The target is cytidine deaminase, an enzyme that converts cytidine to uridine. The site is made mostly of loops, with some helix and strand residues, and the binder is an 86-residue minibinder.

Target sequence: MEDLLLMAREASRRAYAPYSGIRVGAAVLTEKGAFPGANVENASYGLTVCAERVAVFKAIYAGAREIRAVAVYSDDVFPLPCGACLQVISEFGSPETTILVAGRGLSRTFTLRELLPHPFPGEGPDQEAQEEQGDGVDGGREEEG

Starting binder: GEEDERLLARAARIILRAARQNGYPYASYPVALQARPDPEFQALRDAYARRQGIPPNEVLKRVLNIVSVDPEAARRMVAELPEEEQ

Modelled complex:
Amino acid sequence: MEDLLLMAREASRRAYAPYSGIRVGAAVLTEKGAFPGANVENASYGLTVCAERVAVFKAIYAGAREIRAVAVYSDDVFPLPCGACLQVISEFGSPETTILVAGRGLSRTFTLRELLPHPFPGEGPDQEAQEEQGDGVDGGREEEG
Amino acid sequence: GEEDERLLARAARIILRAARQNGYPYASYPVALQARPDPEFQALRDAYARRQGIPPNEVLKRVLNIVSVDPEAARRMVAELPEEEQ
């Protein structure tokens, strides 16, 4: 866990945050190893991508499918994950996934359940829809959004 | 002073309101980014920055930390504002 937080801290130095000055780093631990990320701001704020999502997207592109832990770090703020990031993490994690948050001299450990007790879409009604589309190809990540 | 605390509380109210629109009782980094273009937030940020002698983006970070570290304390701070400022 300390190594994951160190990775998140180092990643925060790569943030692109010219508009807010808030630099956040994240690292996700998966079955394929750990993947870092840092926020990338855009002048159109809705296009900004948080550090956590950068890390998850890199991990998934590398073939990972299971998030075991997430660390989030910032020198600038205490970087509680936003709801969008928590939802994205929940797609590949579990209610017991550990989320370590550190910044501004504070460090706290949460479970995903504590931060996002009711992820969308709830208890997973789409399993039968995926089976009905079943030709053996798992394109099912497209329903994750 | 008291004026500084009122400026922070008013700025925090804007961020807490935006956070509530996302369905959670606490603010996060994207909510703070969304507040930056709000003219009321900008005015409060700039007034506080001038009084404290700090950059405007440092005020943004300070307000976000107030609402994220202890959301209940932030709500109490906002609740103490006069009704015409809420």

All structures and effects on binding here are computed, not measured. Each step makes replacements in the working design, the best binder so far, and is compared with it.

Step 1. Binder loop residue Y24 rests against target G83 and L116. What is the verdict on Y24E?

Prediction: Favorable, with stronger binding. The glutamate hydrogen-bonds to the backbone of target G83, which probably suits this spot better than ring packing. Y24E enters the working design.

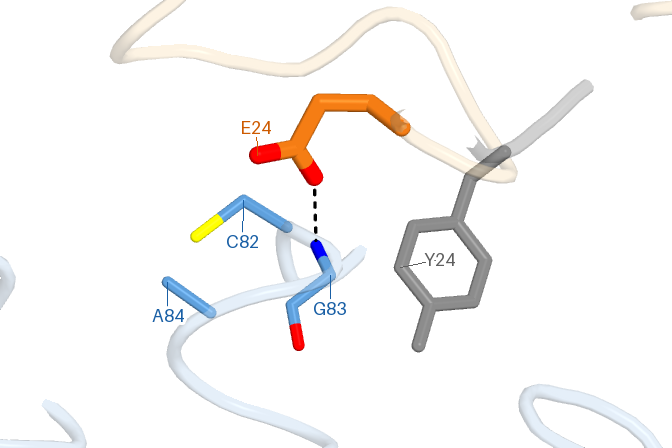
Y24E near target C82, G83 and A84, with the old side chain overlaid in gray, the new one orange and target residues blue. The close-ups each come from a single predicted structure, whose polar contacts are dashed; a bond that most other predictions lack is treated as absent in the text.

Step 2. Binder L33 touches target E41, Y45 and T48, binder R36 hydrogen-bonds to the target's Y19 backbone, and binder L64 meets target V77. Do L33R, R36K and L64Q together favor binding?

Prediction: They strongly disfavor it and are dropped. The binder cannot be placed reliably. Making both leucines polar may spoil their packing, but no single replacement can be blamed.

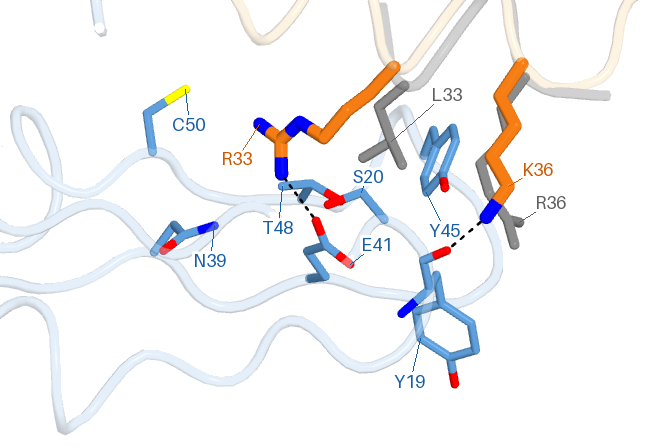
L33R and R36K near target Y19, E41, Y45 and T48.

Step 3. Binder E24 hydrogen-bonds to the backbone of target G83. What does E24S do to binding?

Prediction: It impairs binding, so E24 stays. Serine only grazes G83 and is probably too short to make the bond.

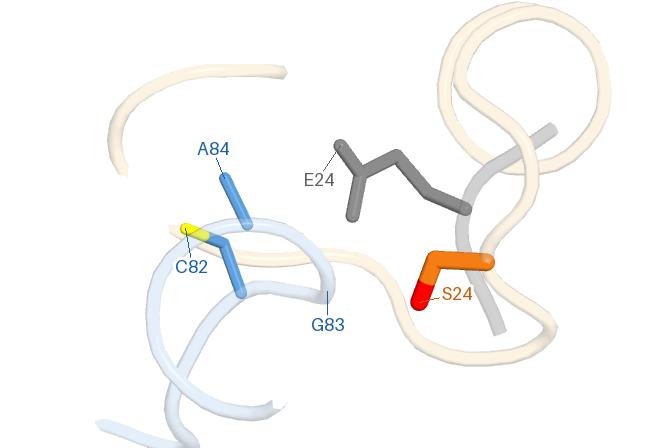
E24S beside target C82, G83 and A84.

Step 4. Binder P25 brushes target L115, and binder S28 touches target C82. In helix 4, binder V69 lies against target F78 and L106, its backbone bonding to target R108. What is the verdict on P25L, S28N and V69I?

Prediction: Favorable, with much stronger binding, and all three are kept. Leucine reaches target P117, asparagine stays on C82, and isoleucine keeps F78 and L106, though the R108 bond is not seen here. Larger side chains may fill the interface better, but their separate shares are unknown.

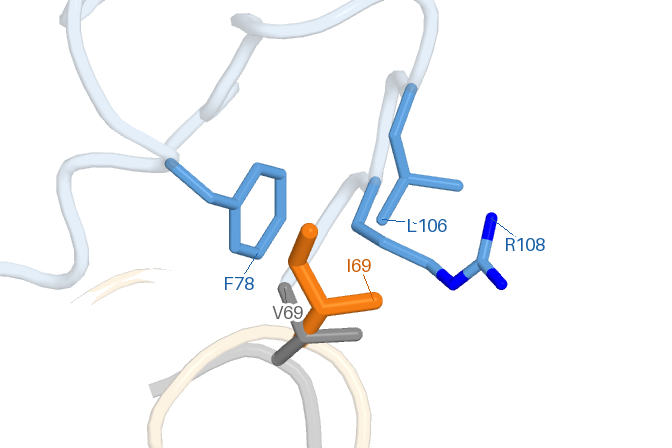
V69I with target F78, L106 and R108.

Step 5. Binder K61, in helix 4, hydrogen-bonds to the target's G21 backbone, touches its I22 and V77, and forms a salt bridge with its D76. Does K61R favor binding?

Prediction: It strongly disfavors binding, so K61 stays. Arginine keeps much of the packing but loses the hydrogen bond and salt bridge. Its broad tip probably fits poorly where lysine's compact amine sits.

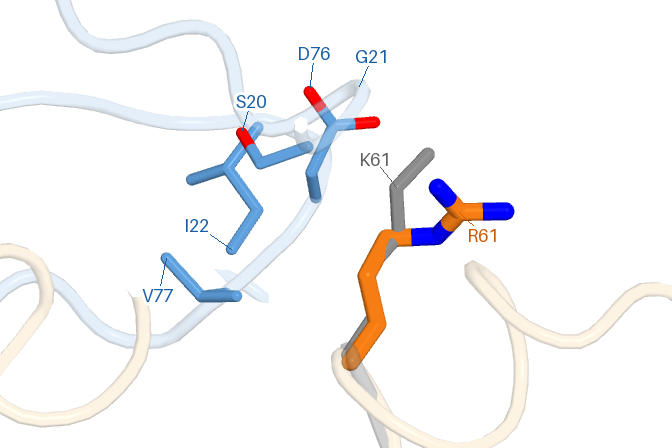
K61R among target G21, I22, D76 and V77.

Step 6. In binder helix 2, Y29 contacts target I22, N39, E41, T48 and C50. Binder P30 meets target C50 and C82, and binder L33 meets target E41, Y45 and T48. What do Y29T, P30V and L33K do to binding?

Prediction: They impair it severely and are discarded. No dependable pose emerges, plausibly because the combination strips the helix of much of its nonpolar face.

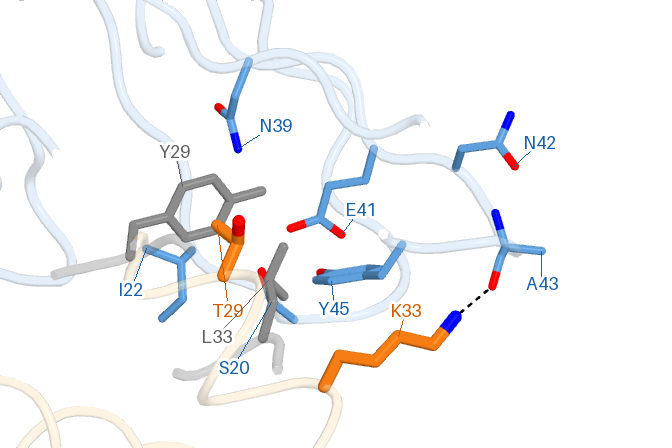
Y29T and L33K near target I22, N39, E41 and Y45.

Step 7. Binder R36, in helix 2, hydrogen-bonds to target Y45 and the backbone of target Y19. What is the verdict on R36I?

Prediction: Indifferent, with no real change. Isoleucine lies against target S20 and Y45, so packing may offset the lost bonds. The working design keeps R36.

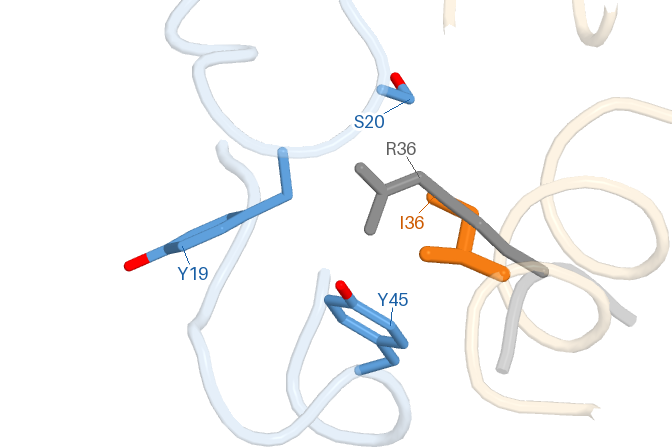
R36I with target Y19, S20 and Y45.

Step 8. Binder E24, N57 and K61 all hydrogen-bond to target backbone: the first at G83, the second at Y19 and S20, the third at G21. Do E24Y, N57S and K61R favor binding?

Prediction: They strongly disfavor it and are dropped. The binder's position becomes uncertain. K61R is costly alone and could explain much of this, leaving the effect of N57S unknown.

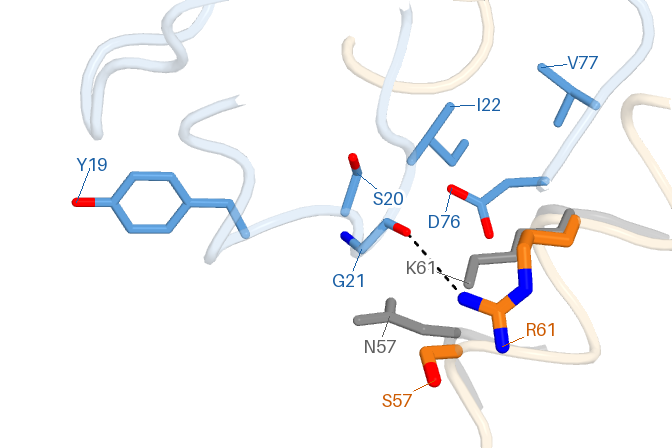
K61R and N57S near target Y19, S20, G21 and D76.

Step 9. Binder Y26, N28 and L64 rest on target L80, C82 and V77, respectively. What do Y26M, N28M and L64S do to binding?

Prediction: They impair it greatly and are not kept. With no trustworthy pose, lost packing from the ring or the leucine is only a possible cause.

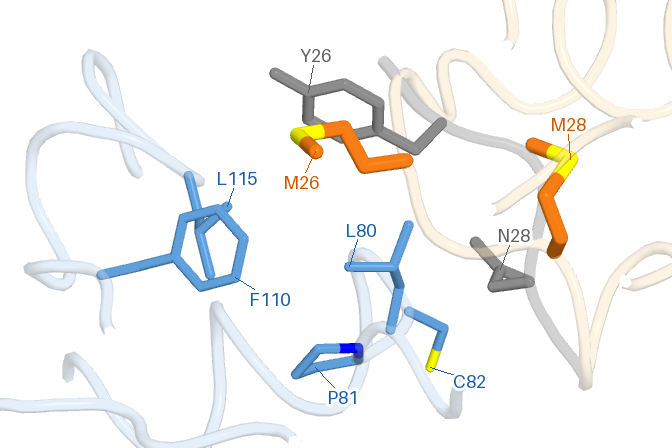
Y26M and N28M near target L80, P81 and C82.

Step 10. Binder N65, in helix 4, hydrogen-bonds to the target backbone at D76 and F78 and touches target V77 and R104. What is the verdict on N65F?

Prediction: Unfavorable, with weaker binding, so N65 stays. The ring contacts target F78 and R104 but cannot make those bonds, and binder S68 also loses its bond to F78. Target R104 gains a salt bridge with binder E58 but has the like-charged binder R62 nearby. The lost bonds probably outweigh the gains.

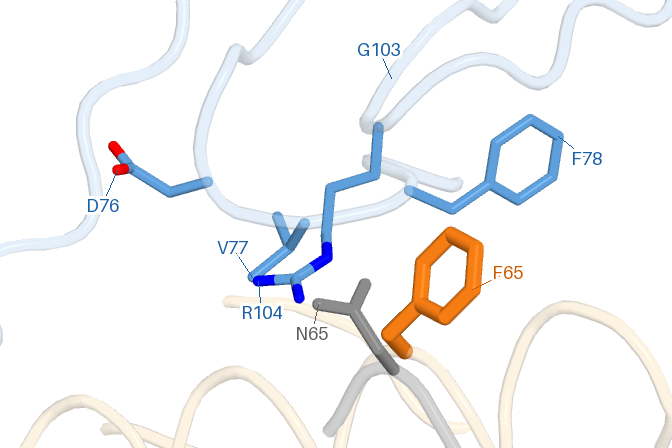
N65F with target D76, F78 and R104.

Step 11. Binder A18, in helix 1, has no lasting target contact. Binder E24 bonds to target G83, and binder R36 to target Y19 and Y45. Do A18K, E24Y and R36L favor binding?

Prediction: They strongly disfavor it and are discarded. Lysine makes no steady contact, tyrosine touches target C82, and leucine meets target S20 and Y45. Lost hydrogen bonds may contribute, but the contacts do not fully explain so large a drop.

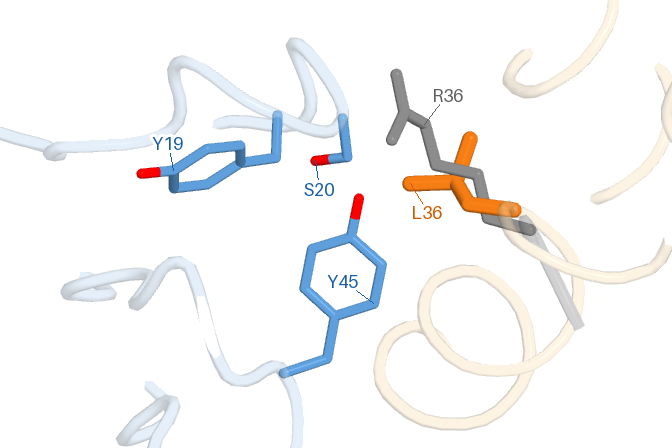
R36L beside target Y19, S20 and Y45.

Step 12. Binder N65 bonds to the backbone of target D76 and F78. What does N65Q do to binding?

Prediction: It impairs binding severely, and N65 remains. The binder has no reliable placement. Glutamine offers the same amide, so its extra length is the likely problem.

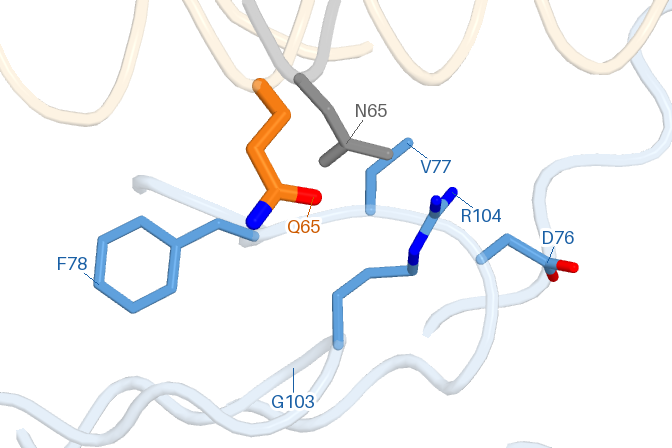
N65Q near target D76, V77 and F78.

Step 13. Binder loop residue N28 sits against target C82. What is the verdict on N28V?

Prediction: Unfavorable, with much weaker binding, so N28 stays. Valine holds no steady contact, and binder N57 loses its grip on target Y19 and S20. Branching close to the backbone may reshape the loop and shift the binder.

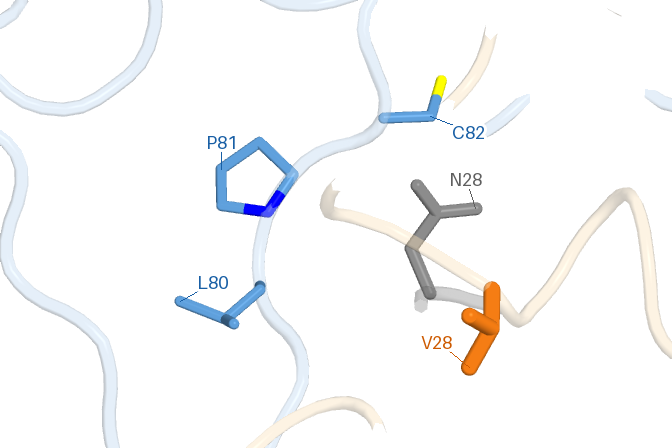
N28V near target L80, P81 and C82.

Step 14. Binder Y29 nestles among target I22, T48 and C50 and hydrogen-bonds to target N39 and E41. Does Y29D favor binding?

Prediction: It strongly disfavors binding and is dropped. Aspartate touches only target I22, which binder L60 and K61 no longer reach. It probably leaves a cavity and brings negative charge toward the acidic E41.

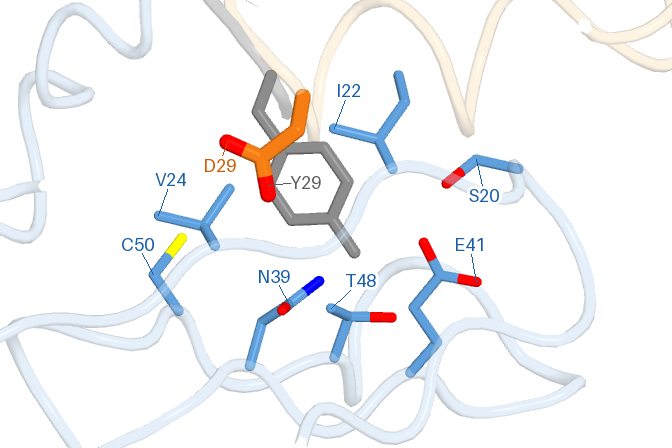
Y29D among target I22, N39, E41, T48 and C50.

Step 15. Binder P30, in helix 2, touches target C50 and C82. What does P30M do to binding?

Prediction: It enhances binding and joins the working design. Methionine keeps those contacts and adds target T48, while binder N28 gains target P81. The flexible, nonpolar chain probably fills space that proline cannot reach.

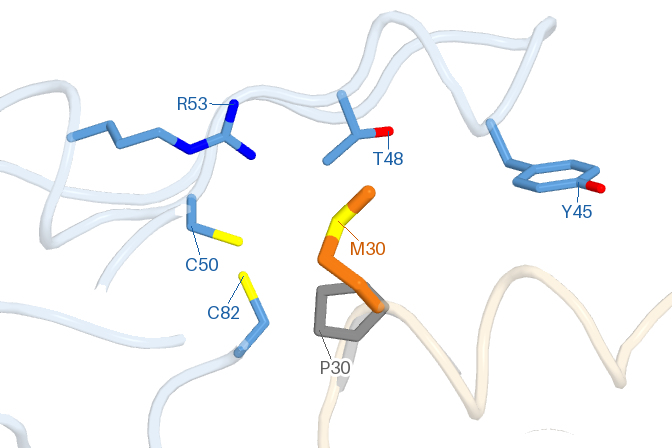
P30M with target T48, C50 and C82.

Step 16. Binder L33 lies against target E41, Y45 and T48. What is the verdict on L33Q?

Prediction: Unfavorable, with weaker binding, so L33 stays. Glutamine hydrogen-bonds to E41, but this apparently fails to repay the lost packing.

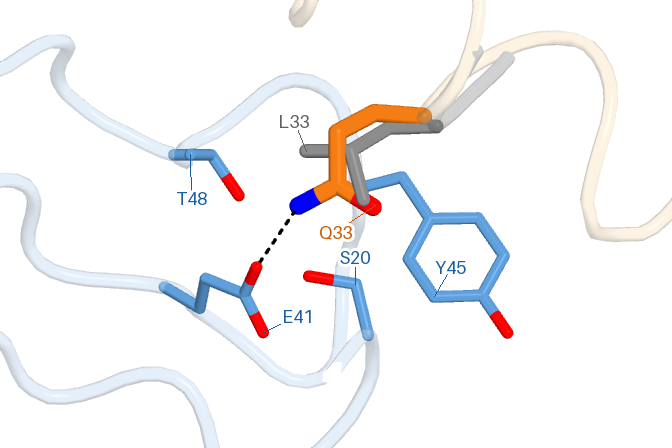
L33Q with target E41, Y45 and T48.

Step 17. Binder N65 bonds to the target's D76 and F78 backbone and touches its V77 and R104. Does N65D favor or disfavor binding?

Prediction: It does neither, and N65 is retained. Aspartate, similar in shape, keeps the F78 bond and forms a salt bridge with R104, which may balance losing the D76 bond.

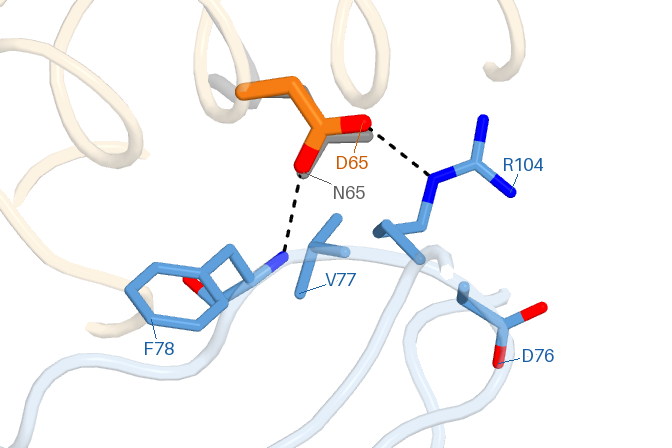
N65D with target D76, F78 and R104.

Step 18. Binder E24 bonds to the backbone of target G83. What does E24Y alone do to binding?

Prediction: It impairs binding, so E24 stays. Tyrosine touches G83 without bonding to it. Although binder Y26 gains a bond to the target's P81 backbone, the result again suggests that glutamate's bond matters.

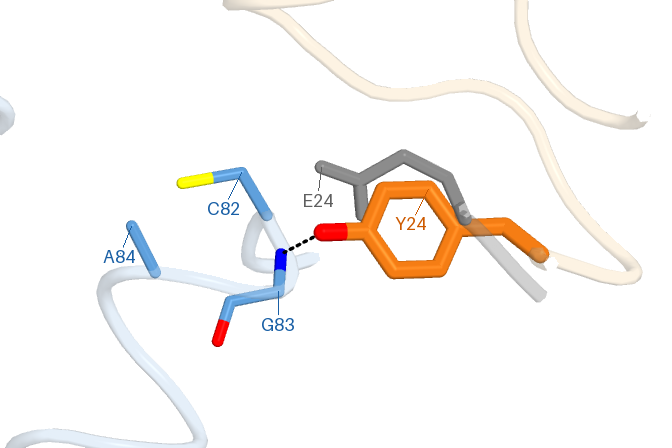
E24Y beside target C82, G83 and A84.

Step 19. Binder S68, in helix 4, now rests on target L80. What is the verdict on S68L?

Prediction: Unfavorable, with weaker binding, so S68 stays. Leucine also touches L80, but target P81 trades contact with binder N28 for binder Y26, and binder I69 loses a backbone bond to target R108. The added bulk may nudge the binder out of position.

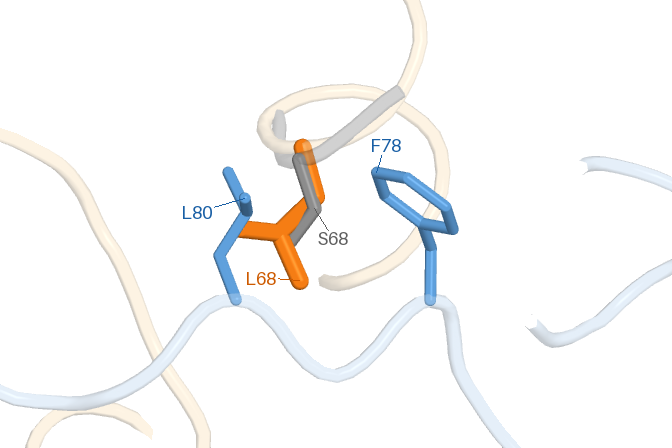
S68L with target F78 and L80.

The best design carries Y24E, P25L, S28N, P30M and V69I. It is predicted to bind far better than the start, with a confidently modelled interface.

Final binder: GEEDERLLARAARIILRAARQNGELYANYMVALQARPDPEFQALRDAYARRQGIPPNEVLKRVLNIVSIDPEAARRMVAELPEEEQ

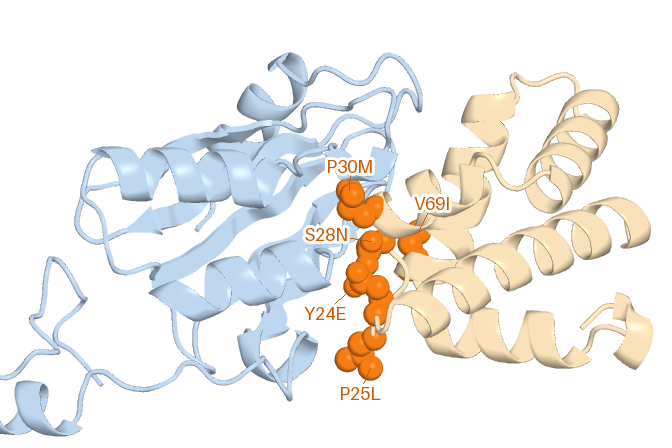
The final complex, with the target pale blue, the binder pale orange and side chains that differ from the start as orange spheres.

In the binder's loop, the predictions favor glutamate at 24 to reach target backbone, and L25 and N28 as a set with I69 in helix 4. In helix 2, they favor tyrosine at 29 for both packing and hydrogen bonds, with nonpolar methionine at 30 and leucine at 33 around target T48. Position 36 accepts arginine or isoleucine. In helix 4, they favor lysine at 61 beside target D76, a short asparagine or aspartate at 65, and a small serine at 68.

The predictions argue against serine or tyrosine at 24, valine at 28, aspartate at 29, glutamine at 33, and extra bulk at 65 or 68. Where a side chain bonds to target backbone, even conservative replacements such as K61R and N65Q can carry a large predicted cost.